Mutations in a minibinder against an Escherichia coli tetratricopeptide repeat protein

Target, a tetratricopeptide repeat protein from Escherichia coli: MAALPKNIGYFRYTAIGIPIDVEAYKDACLYKGNFNLKVEAARALLREHPSEKNAQKALKAIEMALNEGAKDRTDWAAAAFRIKGEANDLLGNFSDALDAYEKALSFNPKIGVQRRVNALRKKLQRLK

Starting minibinder: GIVVKRLGENFFLVIVQVKGLEFHFFLANRPSREDFEDIFSIIRKVFREKNIPVEDVELLLKNGSVRYEEKPLLQ

All structures and effects on binding described here are predictions from a computer model, not measurements.

1. The starting design is the first incumbent, and the variant changes its leucine 21 to tryptophan, glutamate 22 to tryptophan, phenylalanine 26 to tyrosine and valine 46 to threonine. Leu21 and Val46 lie against target Tyr13. On the binder's third strand, Glu22 pairs its backbone with target Thr14 and touches Ile16, while Phe26 pairs with target Gly9 and Tyr10 and rests among Tyr10, Tyr25, Cys29 and Leu37. The variant is predicted to bind worse. Backbone pairing survives and Trp21 reaches additional residues, but binder positions 17 and 22 both lose target Ile16. That loss, or the new hydroxyl in a largely nonpolar pocket, may be responsible.

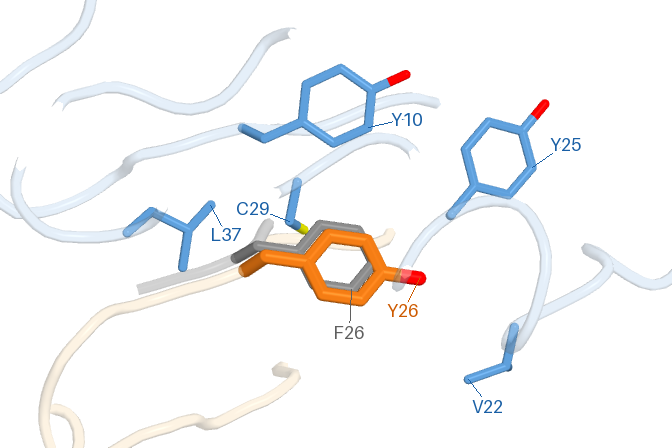
Phenylalanine 26 to tyrosine, with the old side chain in gray, the new one in orange and target Tyr10, Val22, Tyr25, Cys29 and Leu37 in blue. Dashes in these pictures mark polar contacts in a single prediction; the text goes by what most predictions agree on, which may be fewer bonds.

2. Phenylalanine 11 goes to glycine, phenylalanine 26 to leucine, asparagine 29 to aspartate and leucine 73 to phenylalanine. Binder Phe11, on the second strand, meets the target's helices at Lys26, Cys29, Leu37, Ala41 and Ala44, and Phe26 occupies the adjoining pocket. In the loops, Asn29 grazes target Asn7 and Leu73 has no lasting partner. Predicted binding is reduced. Gly11 and Asp29 make no persistent contact, and Leu26 no longer reaches target Tyr25 or Cys29. Although Phe73 finds Tyr25, shrinking both aromatic residues probably leaves too much hydrophobic surface uncovered.

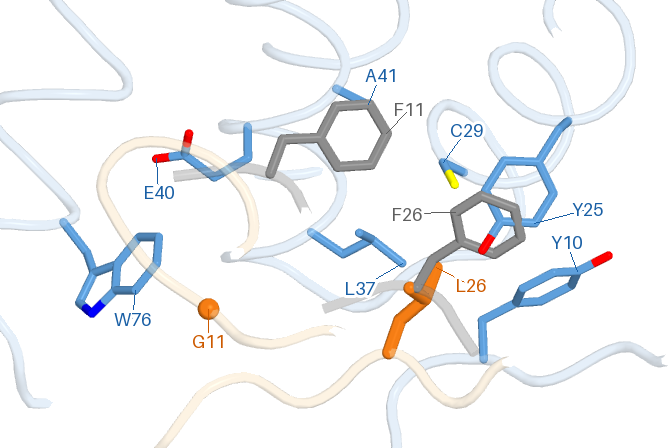
Phenylalanine 26 to leucine and phenylalanine 11 to glycine, near target Tyr10, Tyr25, Cys29, Leu37 and Ala41.

3. This variant combines leucine 21 to tyrosine, glutamate 22 to glycine, aspartate 35 to asparagine and lysine 45 to aspartate. Leu21 and Glu22 sit along target Tyr13, Thr14 and Ile16. On the binder's helix, Asp35 hydrogen-bonds to target Asn7 and Lys45 brushes Met1. The predicted effect is strongly negative, and the model cannot place the binder reliably. Glycine may loosen the pairing strand, but no single mutation can be blamed.

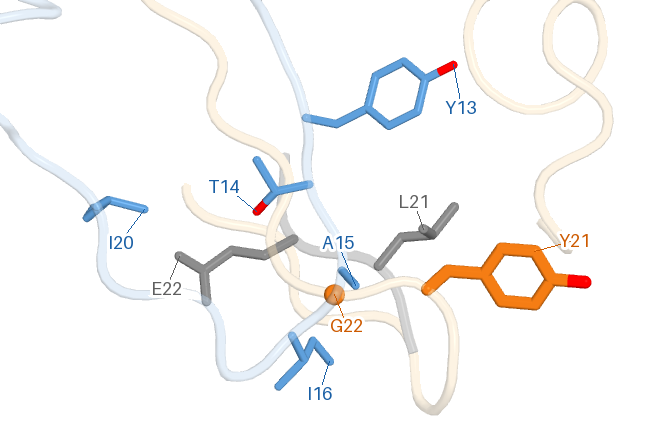
Glutamate 22 to glycine and leucine 21 to tyrosine, overlaid on the earlier design's pose beside target Tyr13, Thr14, Ala15 and Ile16.

4. The sole mutation is phenylalanine 26 to arginine, replacing the ring held by target Tyr10, Tyr25, Cys29 and Leu37. It is predicted to be severely deleterious. No trustworthy bound arrangement emerges, probably because a charged group is costly to bury among these uncharged side chains, right where the strands pair.

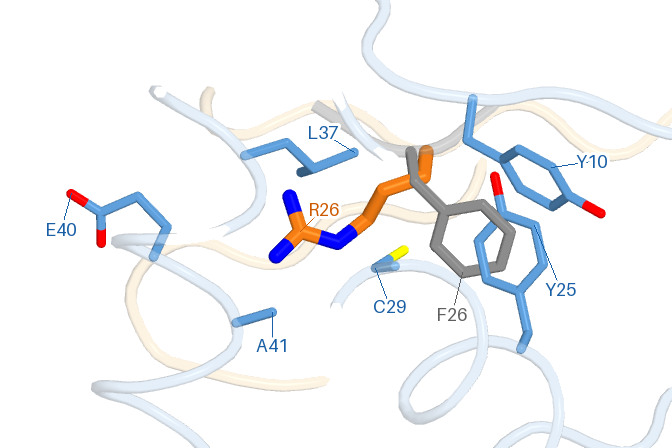
Phenylalanine 26 to arginine, with target Tyr10, Tyr25, Cys29 and Leu37.

5. On the second strand, glutamine 17 changes to valine at a site that touches target Ile16. Predicted binding is essentially unchanged. Valine keeps that contact while binder Glu22 loses its own with Ile16, so making this position hydrophobic appears to bring no net gain.

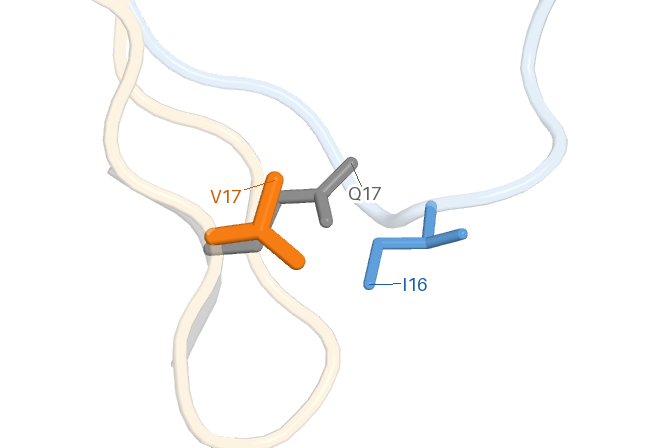
Glutamine 17 to valine, beside target Ile16.

6. Isoleucine 42 becomes glycine, removing a helix side chain that nestles against target Pro5, Ile8 and Phe11. This is expected to reduce affinity. Gly42 holds none of those contacts, although binder Phe25 now touches Ile8. The likely costs are a gap in a hydrophobic cluster and a less stable helix.

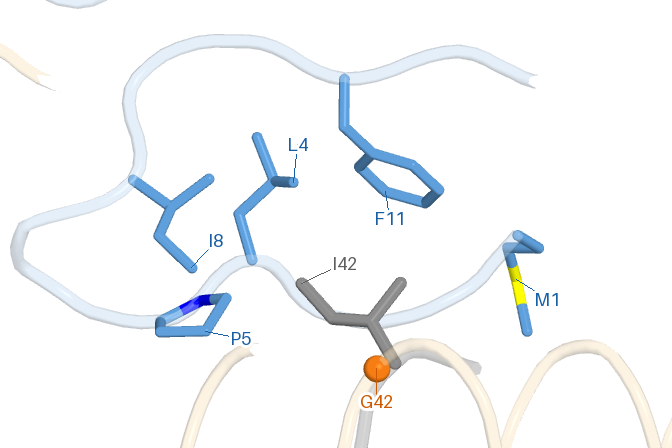
Isoleucine 42 to glycine, with target Leu4, Pro5, Ile8 and Phe11.

7. The mutations are phenylalanine 11 to glutamate, glutamate 22 to tyrosine, phenylalanine 26 to alanine and lysine 50 to arginine. Both phenylalanines contact target Cys29 and Leu37, Glu22 pairs with target Thr14, and Lys50 leans on target Tyr13. The variant is predicted to bind far worse, and its placement on the target is uncertain. Emptying the pocket at binder position 26 while putting a charge on the neighbouring nonpolar surface is a plausible cause.

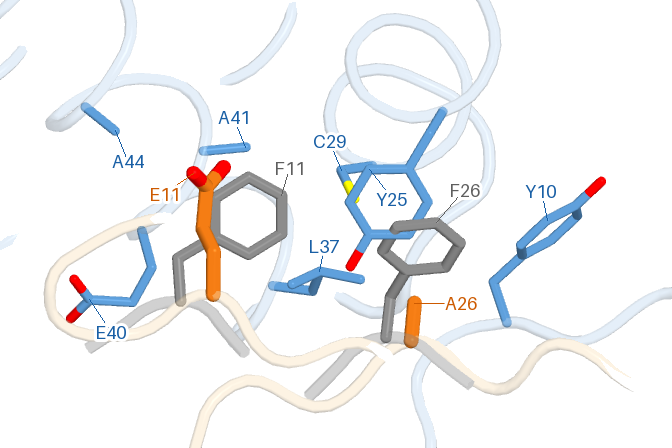
Phenylalanine 26 to alanine and phenylalanine 11 to glutamate, with target Tyr10, Tyr25, Cys29, Leu37 and Ala41.

8. Here phenylalanine 26 changes to tryptophan, leucine 27 to glutamine, isoleucine 42 to methionine and lysine 45 to serine. Phe26 fills the pocket beside target Tyr25, Leu27 and Ile42 share target Ile8, and Lys45 skims Met1. The predicted effect is negative. Trp26 keeps the same partners and Met42 adds target Leu4, but Gln27 makes only glancing contacts and Ser45 none that last. A polar residue beside Ile8 or an oversized ring in the pocket could each explain the decline.

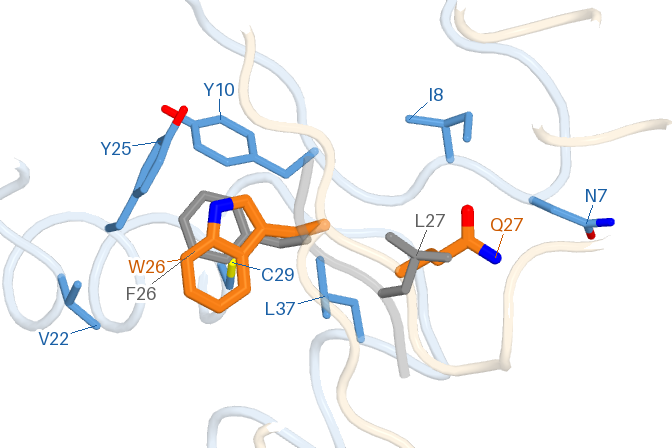
Phenylalanine 26 to tryptophan and leucine 27 to glutamine, near target Asn7, Ile8, Tyr10, Tyr25, Cys29 and Leu37.

9. Aspartate 35 to lysine reverses the charge of the helix residue that hydrogen-bonds to target Asn7. The mutation is predicted to be deleterious. Lysine lies against Asn7 and Ile8 without forming that bond, and binder His24 loses target Tyr25. This loop of the target, which includes Lys6, may prefer an acidic neighbour.

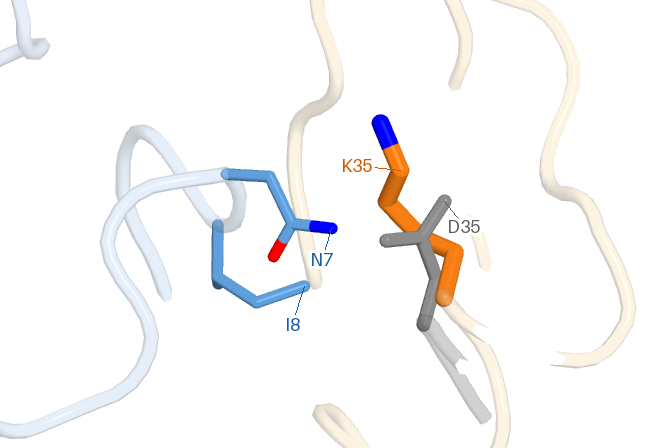
Aspartate 35 to lysine, beside target Asn7 and Ile8.

10. Isoleucine 39, a helix residue touching target Ile8, changes to tryptophan. The mutation is predicted to be neutral. Trp39 stays on Ile8, which gains binder Phe25 as a neighbour and loses Ile42, and binder Asp38 bonds to target Asn7. The large ring seems to redistribute the packing without improving it.

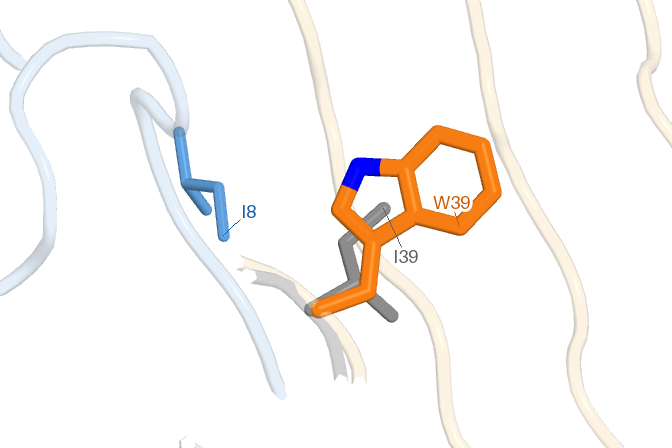
Isoleucine 39 to tryptophan, beside target Ile8.

11. Asparagine 10 becomes lysine in a binder loop that rests on target Glu40. Predicted binding stays about the same. Lys10 touches Glu40 but forms no salt bridge. An exposed charge pair often yields little, and target Arg43 nearby may offset the attraction.

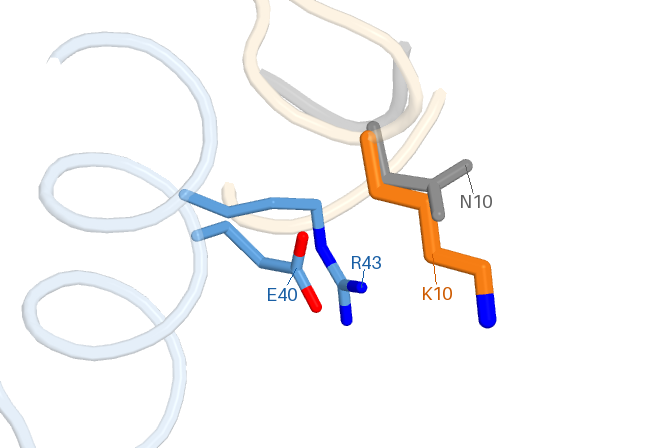
Asparagine 10 to lysine, with target Glu40 and Arg43.

12. The next mutation is aspartate 38 to leucine, at a helix position adjoining target Pro5. The variant is predicted to bind worse. Leu38 contacts target Ile8 instead of Pro5, and binder Glu22 loses target Ile16. As at position 35, removing an acid near target Lys6 and Asn7 may cost more than the new hydrophobic contact returns.

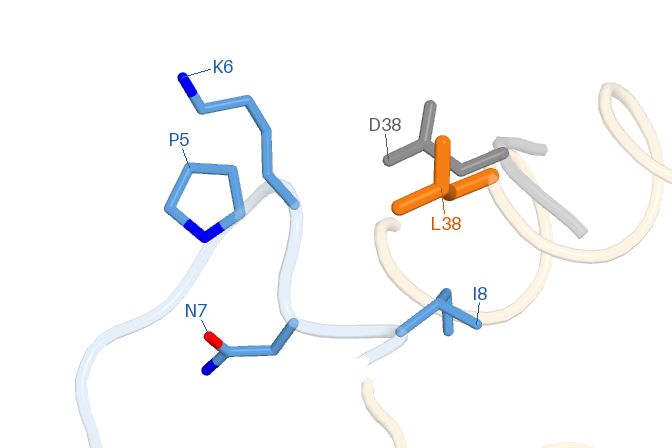
Aspartate 38 to leucine, with target Pro5, Lys6, Asn7 and Ile8.

13. Aspartate 35 to glutamate lengthens the side chain bonded to target Asn7. The predicted effect is neutral. Glu35 still touches Asn7, and the hydrogen bond passes to binder Asp38. Set against the lysine variant, this suggests that keeping an acidic patch matters more than which residue supplies the bond.

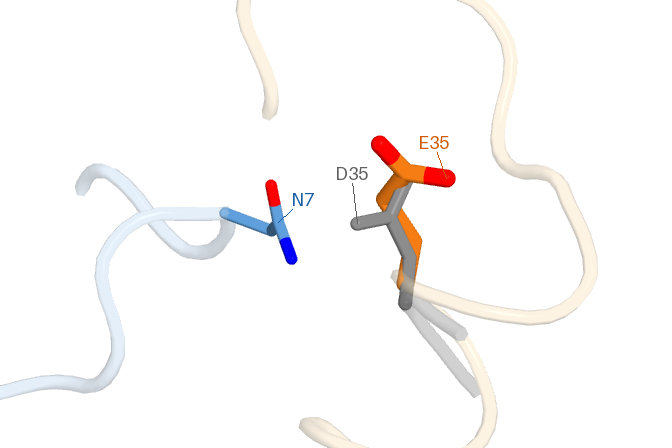
Aspartate 35 to glutamate, beside target Asn7.

14. This variant carries leucine 21 to phenylalanine, phenylalanine 25 to tyrosine, isoleucine 39 to leucine and lysine 50 to methionine. Leu21 and Lys50 flank target Tyr13, Phe25 meets target Phe11, and Ile39 meets target Ile8. Together the mutations are expected to reduce affinity. The new rings keep their predecessors' partners, but Leu39 and Met50 only graze theirs, and binder Glu22 loses target Ile16. Looser packing in several places may add up.

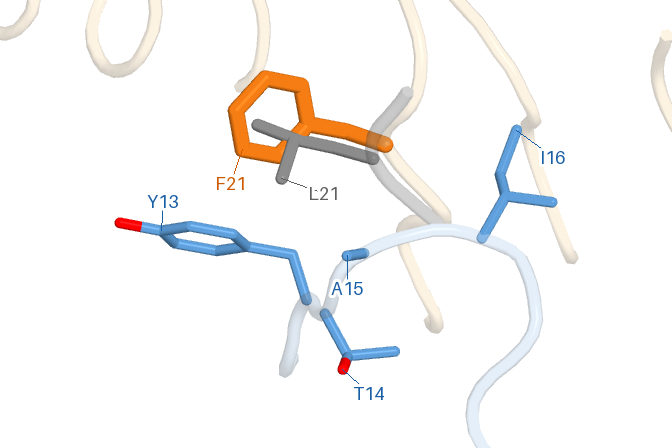
Leucine 21 to phenylalanine, with target Tyr13, Thr14, Ala15 and Ile16.

15. Phenylalanine 11 changes to leucine, replacing the binder ring that spans target Lys26, Cys29, Leu37, Ala41 and Ala44. The mutation is predicted to be beneficial, and this variant becomes the incumbent. Leu11 keeps only Leu37, while binder His24 gains a hydrogen bond to target Tyr25 and binder Val46 reaches target Phe11. A smaller hydrophobic residue may let the rest of the binder seat better. Glycine and glutamate here, both in variants with other mutations, offered no comparable nonpolar side chain.

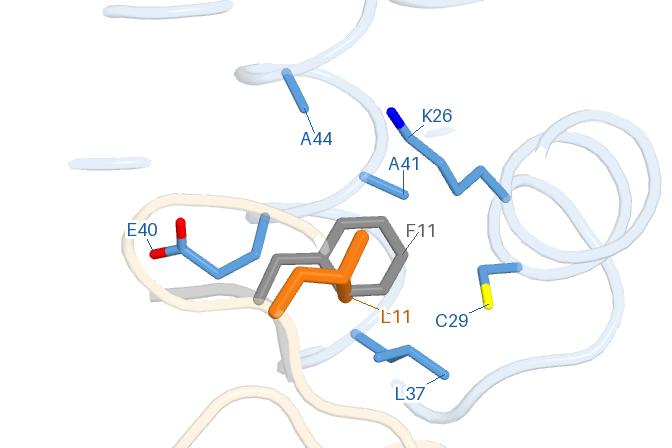
Phenylalanine 11 to leucine, with target Lys26, Cys29, Leu37, Ala41 and Ala44.

16. With Leu11 in place, glutamine 17 goes to arginine, glutamate 22 to glutamine, phenylalanine 25 to alanine and lysine 71 to arginine. Gln17 and Glu22 touch target Ile16, Glu22 also pairs with Thr14, Phe25 meets target Phe11, and Lys71 has no regular partner. Predicted binding is improved, and the new incumbent takes all four mutations. Gln22 retains its contacts and adds hydrogen bonds to target Thr14 and the backbone of Ile18, plausibly because an amide can donate as well as accept. Arg71 forms a salt bridge with target Glu48, though it also approaches the like-charged Lys26. Arg17 stays on Ile16, and Ala25 remains on target Phe11, joined by binder Phe23. The new polar bonds may explain the gain, but no mutation is isolated.

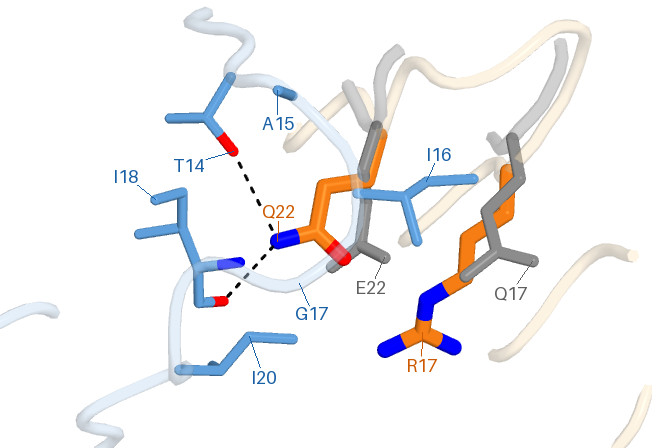
Glutamate 22 to glutamine and glutamine 17 to arginine, with target Thr14, Ile16, Gly17 and Ile18.

17. Leucine 21 to valine shortens a strand residue that, in this incumbent, only brushes target Tyr13 through Ile16. The mutation is predicted to be neutral and is not kept. Val21 settles against Tyr13, suggesting that a modest aliphatic side chain suffices here.

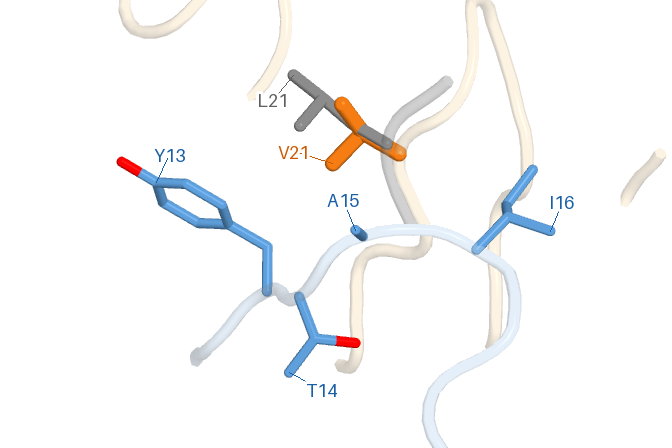
Leucine 21 to valine, with target Tyr13, Thr14, Ala15 and Ile16.

18. Phenylalanine 47, a helix residue with no sustained target contact, changes to isoleucine. Predicted binding is unchanged, and the incumbent stands. Ile47 also stays clear of the target, which probably explains the lack of effect.

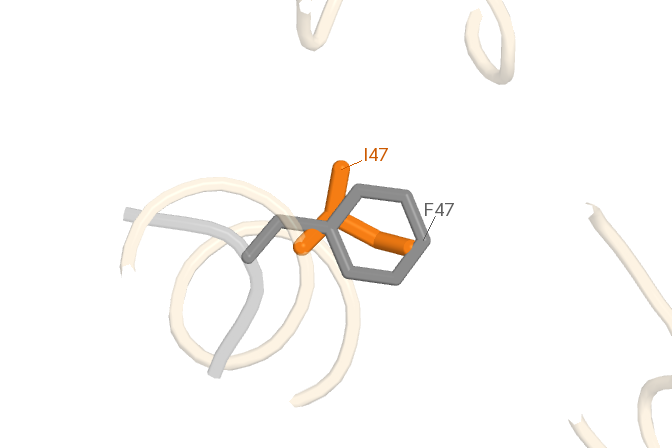
Phenylalanine 47 to isoleucine, with no target residue near enough to be drawn.

The best design overall is variant 16, which carries Leu11, Arg17, Gln22, Ala25 and Arg71. It is predicted to bind better than the starting design, and its interface is modelled with confidence.

Final minibinder: GIVVKRLGENLFLVIVRVKGLQFHAFLANRPSREDFEDIFSIIRKVFREKNIPVEDVELLLKNGSVRYEERPLLQ

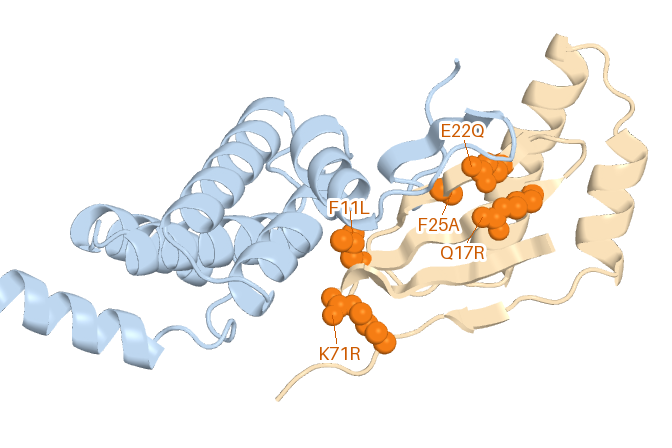
The final complex, with the target in pale blue, the binder in pale orange and side chains that differ from the start as orange spheres.

Against this target, the predictions favor a binder strand that extends the target's sheet, with backbone bonds from binder positions 20, 22, 24 and 26 to target Ile16, Thr14, Arg12, and Gly9 and Tyr10, respectively. They favor phenylalanine at 26, in the pocket formed by target Tyr10, Tyr25, Cys29 and Leu37. Arginine alone is severely deleterious in the model, and tyrosine, tryptophan, leucine and alanine appear only in combinations predicted to bind worse. At binder position 11, facing target Leu37 and Ala41, leucine is preferred to phenylalanine.

On the binder's helix, the predictions favor a hydrophobic side chain at 42, against target Pro5 and Phe11, and acidic residues at 35 and 38, near target Asn7. Gln22 and Arg71 supply polar bonds at the edges of the interface, though their support comes only as a group with Arg17 and Ala25. Positions 10, 17, 21, 39 and 47 each tolerate a substitution without predicted gain. The choices to avoid are a positive charge at 26 or 35, glycine at 42 and leucine at 38, and, on weaker evidence from combined mutations, aromatic residues at 21 or 22 and glycine or glutamate at 11.